# A helical minibinder against the CXXC motif containing zinc binding protein

The surface that this binder covers on its target, the CXXC motif containing zinc binding protein, consists mostly of β-strands, with some adjoining loop. It is rich in acidic side chains, among which lie a tyrosine, a phenylalanine and several uncharged polar residues. The binder has 64 residues and meets this surface with two helices.

Target sequence: MGKIALQLKATLENVTNLRPVGEDFRWYLKMKCGNCGEISEKWQYIRLMDSVALKGGRGSASMVQKCKLCARENSIDILSSTIKAYNAEDNEKFKTIVEFECRGLEPVDFQPQAGFAADGVESGTVFSDINLQEKDWTDYDEKAQESVGIFEVTHQFVKC

Starting binder sequence: QSREEIIEMIKNIIEVMQEKIQRIRRILKSGGSSEKDRRFIRILLKMIAKLMERLIELIEELMQ

Predicted starting complex, target first:
């Protein structure tokens, strides 16, 4: 059992407060079984809204999954208090945007998809439903009379 | 939105598009062949496409 941080790095143009929105935000992950090393073949997602209680009052998890190779019952939990925005001052640096409590399910890859939001730095205009699957996104900020963008999106995992 | 305001918005969008085109030209002039350069050109082209979408909307509003 242990904590793993997902860190994001991006180049921001004229936006700040890049963030996942809502308890239905889908964290798409590939996961490894901590017992046998089996890695999922397909992307799986976890959400805050899907939390389930663990047996014996041991808290909750966002997913419980039996390893198809070794049969170990594993879980992973999104630590909601650790979800942070990626801001303009974080530009081109890795920053932790969420931490997971891992009980045998260890994330090894992340694919950002839809559900992000960000704000125009000058205007405060909210851009919703941002999809980062292509590792970039852009729009026009009418109020600021300026293009906005997010690009060079990468990630890493760090044990914490 | 007055007619004059729409025309000014169109002029502003054209100016922003011109800036993005100039950034692409600078990248191509300096070589423009790296993977990073090609990715940056693609994002600039995506910005131009978004600006074009807005420009079309404003022109349609100006005409009716």
């Amino acid at each position: 059992m242990g904590k793993i941080a997902l860190q994001l790095k991006a180049t921001l143009e004229n936006v700040t407060n890049l963030r996942p929105v809502g308890e239905d935000f889908r964290w798409y992950l590939k996961m490894k079984c901590g017992n046998c090393g089996e890695i999922s073949e397909k992307w799986q997602y976890i959400r805050l809204m899907d939390s389930v209680a663990l047996k014996g009052g041991r808290g909750s998890a966002s997913m419980v999954q039996k390893c198809k190779l070794c049969a170990r019952e594993n879980s992973i939990d999104i630590l909601s208090s650790t979800i942070k925005a990626y801001n303009a001052e974080d530009n081109e640096k890795f920053k932790t945007i969420v931490e997971f409590e891992c009980r045998g399910l260890e994330p090894v890859d992340f694919q950002p998809q839809a559900g992000f939001a960000a704000d125009g730095v000058e205007s405060g205009t909210v851009f919703s439903d941002i999809n980062l699957q292509e590792k970039d996104w852009t729009d026009y900020d009418e109020k600021a009379q300026e293009s906005v963008g997010i690009f060079e999106v990468t990630h890493q995992f760090v044990k914490c | 939105q007055s007619r004059e305001e729409i025309i000014e918005m169109i002029k502003n969008i054209i100016e922003v598009m011109q800036e993005k085109i100039q950034r692409i030209r600078r990248i191509l002039k300096s070589g423009g062949s790296s993977e990073k350069d090609r990715r940056f050109i693609r994002i600039l082209l995506k910005m131009i496409a978004k600006l074009m979408e807005r420009l079309i909307e404003l022109i349609e509003e100006l005409m009716q």

Every structure and binding outcome here comes from computation, not measurement. Each variant is made from, and compared with, the best binder so far, called the parent sequence.

## The helix faces along the target strands

K20I replaces a helix 1 lysine that only grazes target Glu13 and Ser147. Compared with the parent sequence, the variant is predicted to bind worse. Ile20 finds no stable partner, and binder Lys46 loses its salt bridge to target Asp136. A lysine probably suits these polar, acidic surroundings better than a branched hydrocarbon.

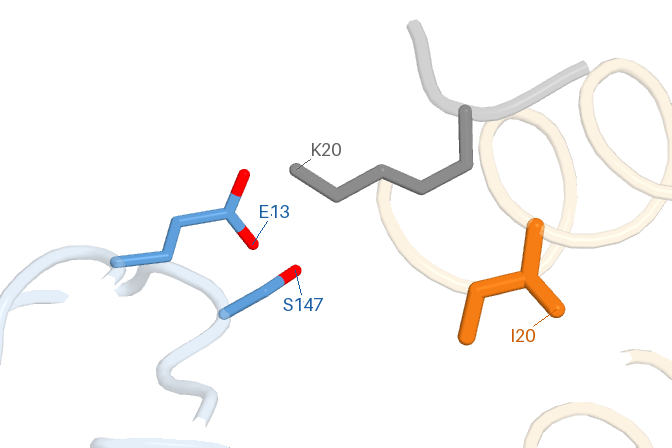
K20I beside target Glu13 and Ser147, with the old side chain in gray, the new one in orange and target residues in blue. These views use one predicted model apiece and draw its polar contacts as dashes; the text follows the consensus of the predictions, so the two can differ.

K20H+L51Y changes the same lysine together with a helix 2 leucine that rests on target Tyr140. Under this pair, predicted binding is far worse. The binder can no longer be placed reliably, and the effects of the two mutations cannot be separated.

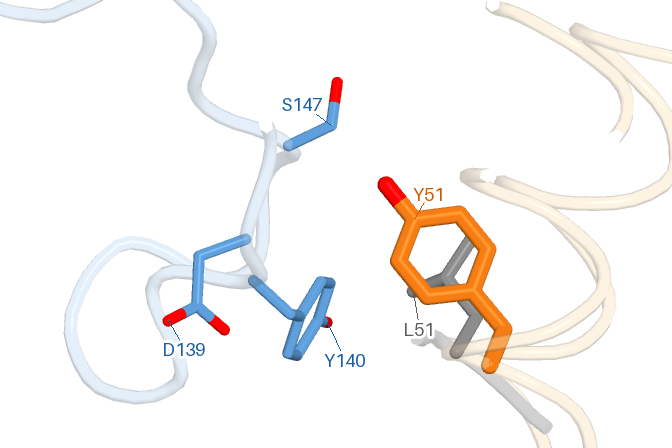
L51Y with target Asp139, Tyr140 and Ser147.

I13F alters the helix 1 isoleucine that also lies against target Tyr140. Its effect is to lower predicted affinity sharply. No dependable binding arrangement emerges, perhaps because the rigid phenyl ring needs more room than this position offers.

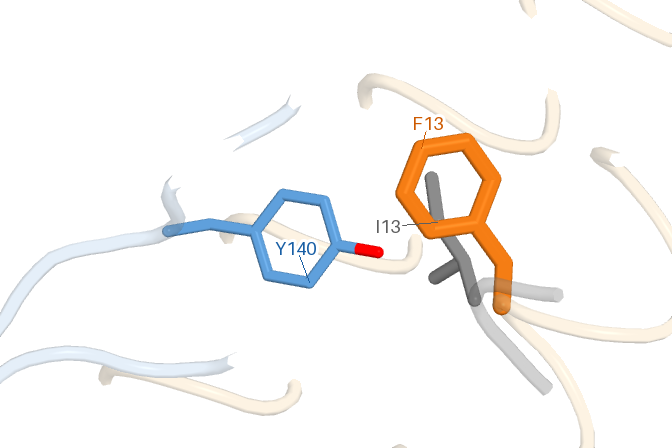
I13F next to target Tyr140.

## The acidic residues and their polar neighbours

M9F exchanges a helix 1 methionine that lies against Glu142 in a target loop. After this mutation, the binder is expected to hold the target much more loosely than the parent sequence does. Phe9 only brushes target Glu142 and Gln145. A ring may follow the loop less well than a flexible chain, although the contacts, some of them gained elsewhere, do not explain so large a loss.

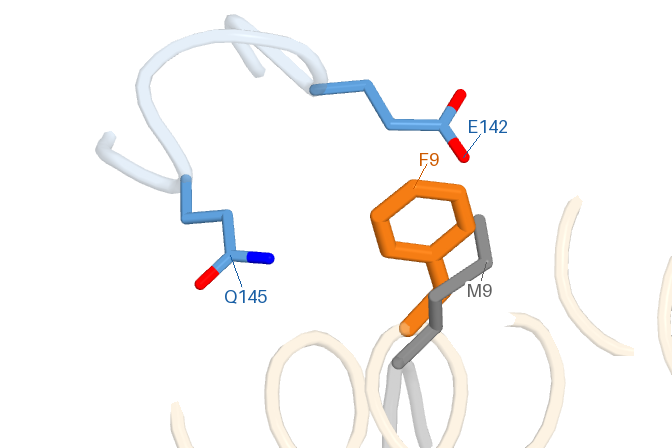
M9F with target Glu142 and Gln145.

K46R replaces the helix 2 lysine that forms a salt bridge with target Asp136. Relative to the parent sequence, the computed result is worse. Arg46 keeps the bridge, while binder Lys50 loses contact with target Thr138 and other contacts appear. Charge pairing alone therefore seems not to decide what fits at position 46.

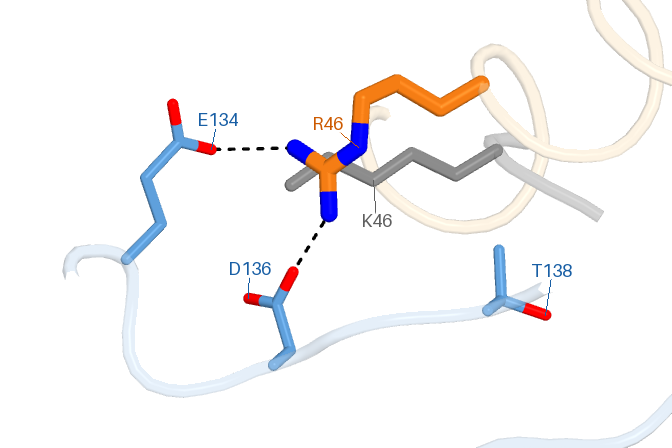
K46R among target Glu134, Asp136 and Thr138.

V16A shortens a helix 1 valine in only light contact with target Gln145 and Ser147. Under V16A, modelled binding is far worse. The complex has no trustworthy geometry, which the valine's marginal contacts do not account for. It may support the packing of its neighbours in the binder.

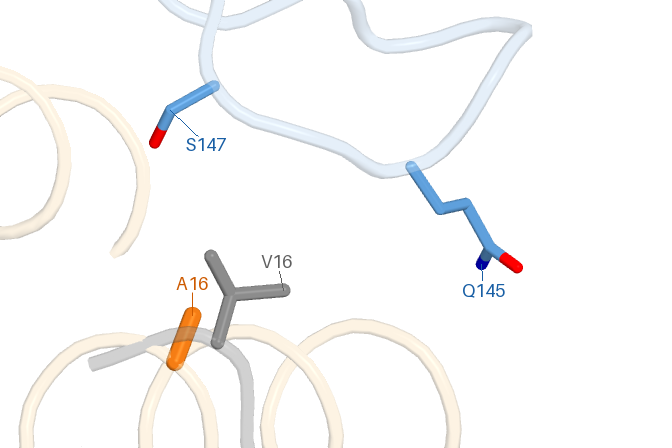
V16A near target Gln145 and Ser147.

M9Y+K46Q changes both the methionine on target Glu142 and the lysine paired with target Asp136. Together the mutations greatly reduce predicted affinity. The binder's placement becomes uncertain. An aromatic ring at position 9 is a plausible cause, given M9F, but the glutamine may also contribute.

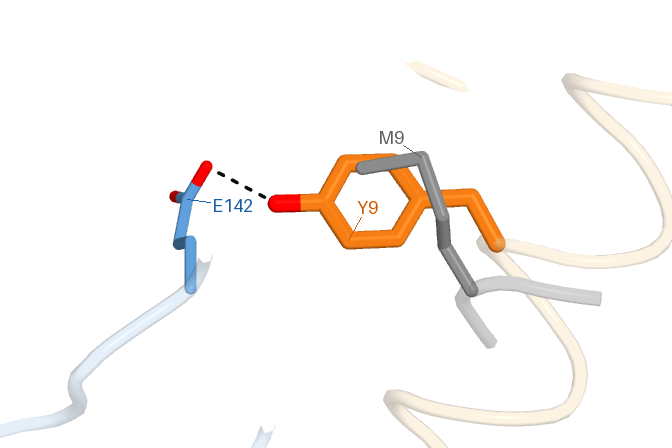
M9Y beside target Glu142.

K46L puts a leucine in place of the lysine bridging to target Asp136. After this mutation, the binder is predicted to grip the target more tightly than the parent sequence does. Leu46 lies against both Asp136 and Phe151 of the target. Covering part of an aromatic ring is probably worth more than an exposed salt bridge, for which water competes. K46L is carried forward into the parent sequence.

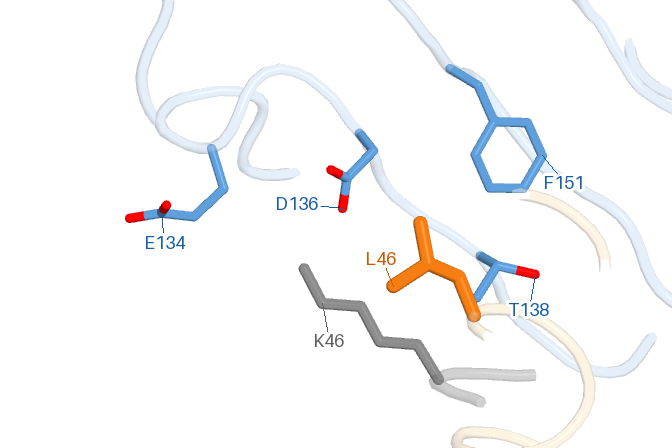
K46L with target Glu134, Asp136, Thr138 and Phe151.

## Around target Tyr140

I13A trims the helix 1 isoleucine on target Tyr140 to a methyl side chain. Set against the new parent sequence, the variant is predicted to be worse. Ala13 still reaches the tyrosine and binder Val16 joins it, but binder Leu46 leaves target Asp136. Taken with I13F, this suggests that position 13 suits an aliphatic side chain of intermediate size.

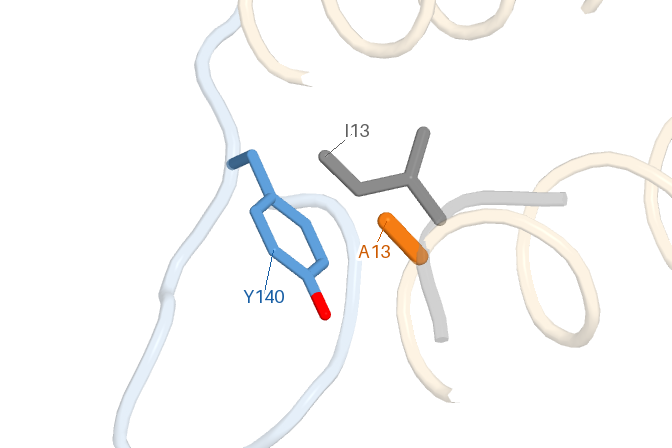
I13A beside target Tyr140.

M47L replaces a helix 2 methionine that, in this parent sequence, contacts target Ser147 and Phe151. Under M47L, computed binding is weaker. The binder shifts, and Leu47 meets target Thr138 and Asp139 instead. Binder Arg39, Arg42 and Ile43 lose their respective contacts with target Glu152, Asp136 and Phe151. The longer, unbranched methionine may be what keeps helix 2 aligned on the strands.

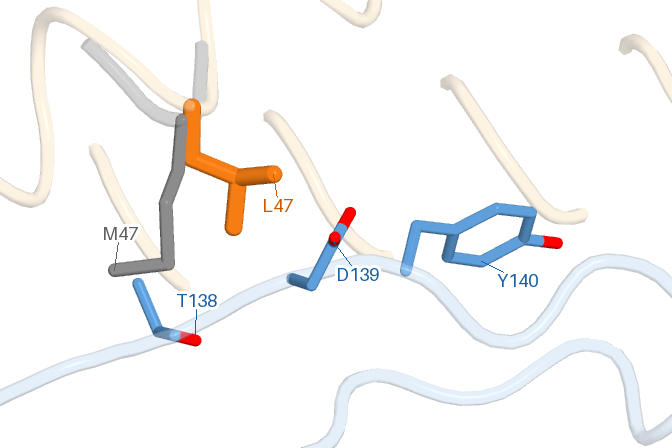
M47L with target Thr138, Asp139 and Tyr140, the old binder superimposed on the new pose.

L51P introduces proline into helix 2 where leucine meets target Tyr140. The mutation lowers expected affinity. Pro51 still touches the ring, and binder Met47 gains a backbone hydrogen bond to target Ser147, but binder Leu46 parts from target Asp136. Proline lacks the amide hydrogen used in helical bonding, so local strain is a likely cost.

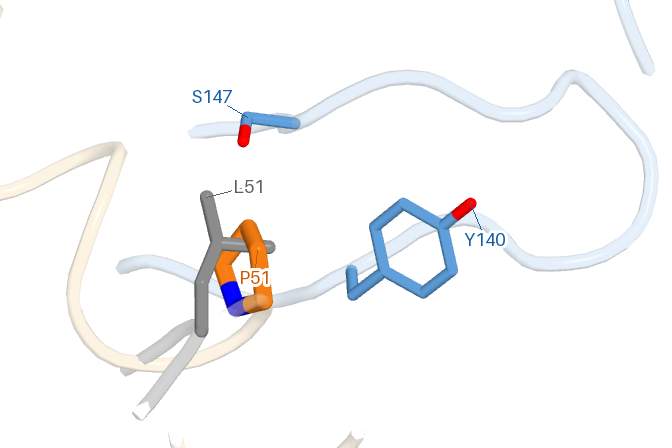
L51P with target Tyr140 and Ser147.

L51A substitutes alanine for the same leucine on target Tyr140. After this change, the modelled hold on the target is much looser than that of the parent sequence. Ala51 makes no lasting contact, and binder Leu46 again loses target Asp136. Because alanine favors helices yet fares worse than proline, contact with the tyrosine appears to matter more here than helix propensity.

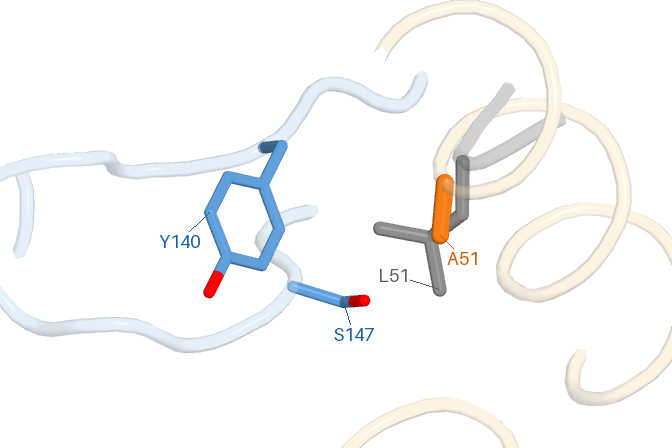
L51A with target Tyr140 and Ser147.

R54W replaces the helix 2 arginine that forms a salt bridge with target Glu142. In comparison with the parent sequence, the prediction is far worse. Trp54 settles on target Tyr140, but the bridge is gone, as are the contacts of binder Arg39 with target Glu152 and binder Leu46 with target Asp136. Aromatic packing apparently cannot replace a charge pair that may help position the whole helix.

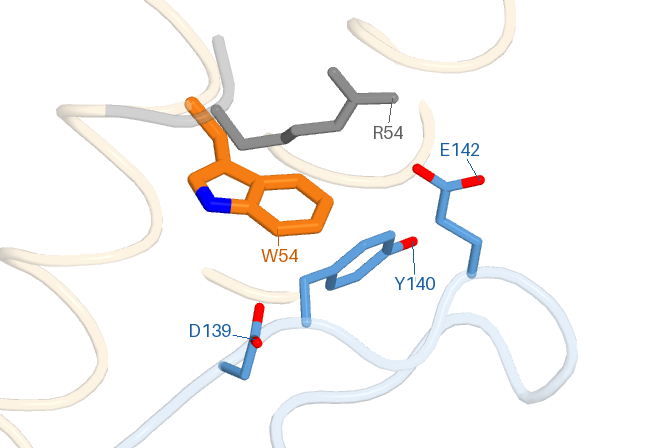
R54W among target Asp139, Tyr140 and Glu142.

## Helix 2 from target Tyr140 to Phe151

I43E+L51M changes the isoleucine on target Phe151 and the leucine on target Tyr140. Under these mutations, binding is predicted to be much poorer. No reliable model of the complex results. A glutamate near target Glu13 and Glu152 could be repelled, although its effect is not isolated from that of the methionine.

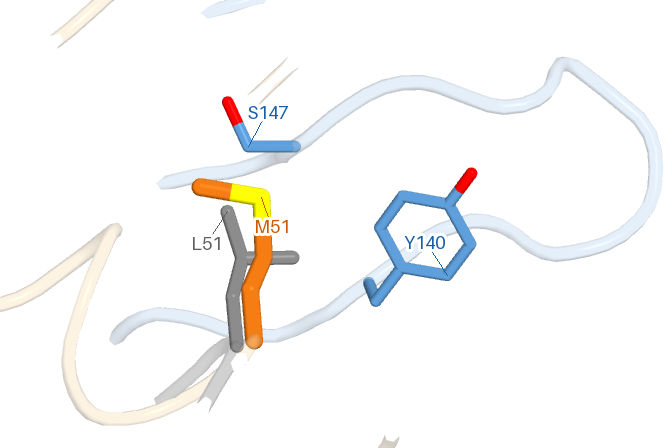
L51M near target Tyr140 and Ser147.

F40L+R54I alters a helix 2 phenylalanine with no persistent target contact, along with the arginine paired with target Glu142. The combination cuts computed affinity steeply. The binder's position is left unresolved. Loss of the salt bridge would agree with R54W, but a contribution from Leu40 cannot be excluded.

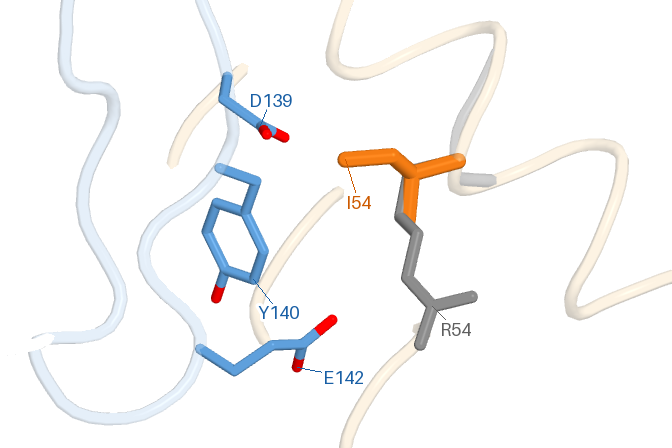
R54I with target Asp139, Tyr140 and Glu142, the variant superimposed on the earlier design's pose.

F40Y+I43R changes that same phenylalanine and the isoleucine lying on target Phe151. After these mutations, the binder is expected to hold the target more firmly than the parent sequence does. Arg43 lies against target Thr11 and Phe151 and forms salt bridges with target Glu13 and Glu152, whereas Tyr40 only skims that Glu13. Arginine plausibly suits this site because its hydrocarbon stem covers the ring while its charged tip reaches the carboxylates. Neither mutation is tested alone, so the gain belongs to the pair, and both enter the parent sequence.

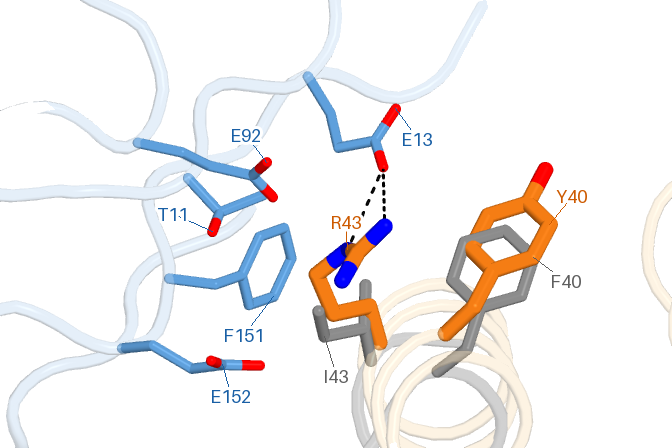
F40Y+I43R with target Thr11, Glu13, Glu92, Phe151 and Glu152.

L46F enlarges the leucine that contacts target Asp136 and Phe151. Judged against the updated parent sequence, predicted binding is worse. Phe46 keeps both partners, but binder Met47 loses its packing against target Phe151, and binder Arg39 its packing against target Glu152. The larger ring may crowd its neighbours away from the surface.

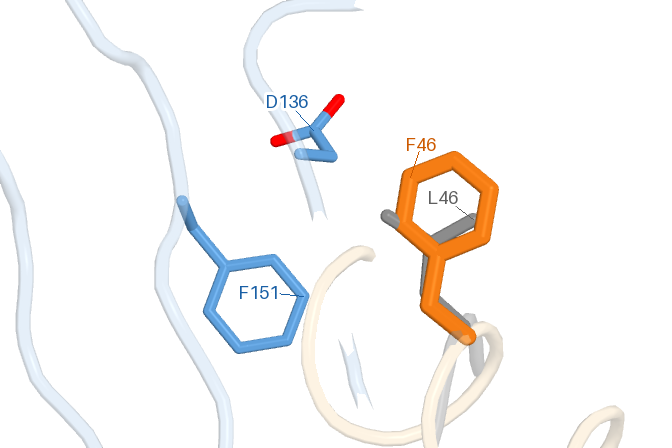
L46F beside target Asp136 and Phe151.

## Helix 1 at the target's Glu142 loop

M9K+E35D replaces the helix 1 methionine, now in only glancing contact with target Glu142, and a helix 2 glutamate with no stable target partner. Under this pair, predicted binding is essentially unaffected. Lys9 lies along target Glu142 and forms a salt bridge with it, while binder Met47 loses a contact with target Glu13. The bridge may be too exposed to add much, or the changes may offset each other. The parent sequence is retained.

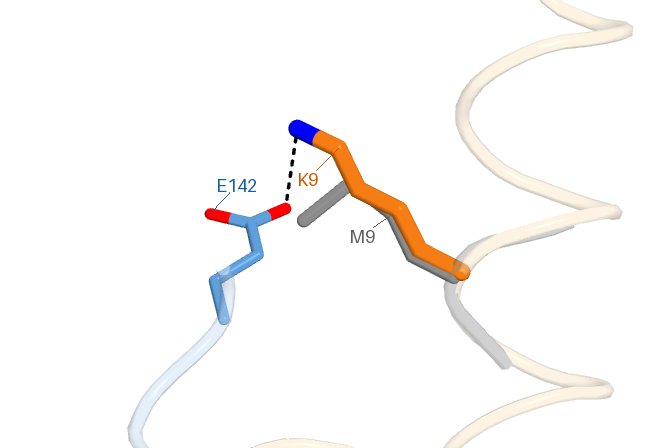
M9K next to target Glu142.

## What the target asks of a binder

The best design overall carries F40Y+I43R+K46L. Its interface is modelled with confidence, and it is predicted to bind far better than the starting design.

Final binder sequence: QSREEIIEMIKNIIEVMQEKIQRIRRILKSGGSSEKDRRYIRRLLLMIAKLMERLIELIEELMQ

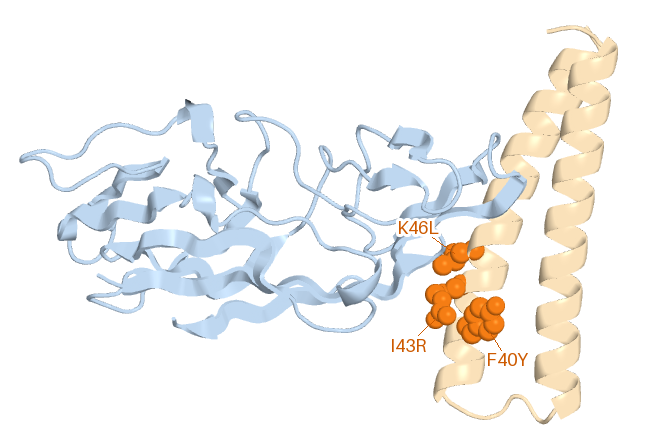
The whole final complex, with the target in pale blue, the binder in pale orange and the side chains that differ from the start as orange spheres.

The predictions favor a binder that covers the target's two aromatic residues with aliphatic side chains and meets the surrounding acids with positive charge, mainly from helix 2. At target Tyr140, they favor binder Ile13 and Leu51, both medium-sized and hydrophobic. At target Phe151, they favor a flexible methionine at binder position 47, leucine over lysine, arginine or phenylalanine at 46, and Arg43 accompanied by Tyr40. Around this packing, the final model pairs binder Arg43 with target Glu13 and Glu152, and binder Arg54 with target Glu142. Binder Lys20, Arg39 and Arg42 bridge to target Glu146, Glu152 and Asp136, respectively, although those two arginines are never varied.

Within the binder, the predictions disfavor aromatic replacements at positions 9, 13, 46 and 54, alanine at 13, 16 and 51, proline at 51, isoleucine at 20 and leucine at 47. An acid at 43 is suspect, though seen only in combination. Even on so acidic a surface, a salt bridge does not guarantee better predicted binding: both favored variants place a new side chain against target Phe151, one giving up a charge and the other adding one.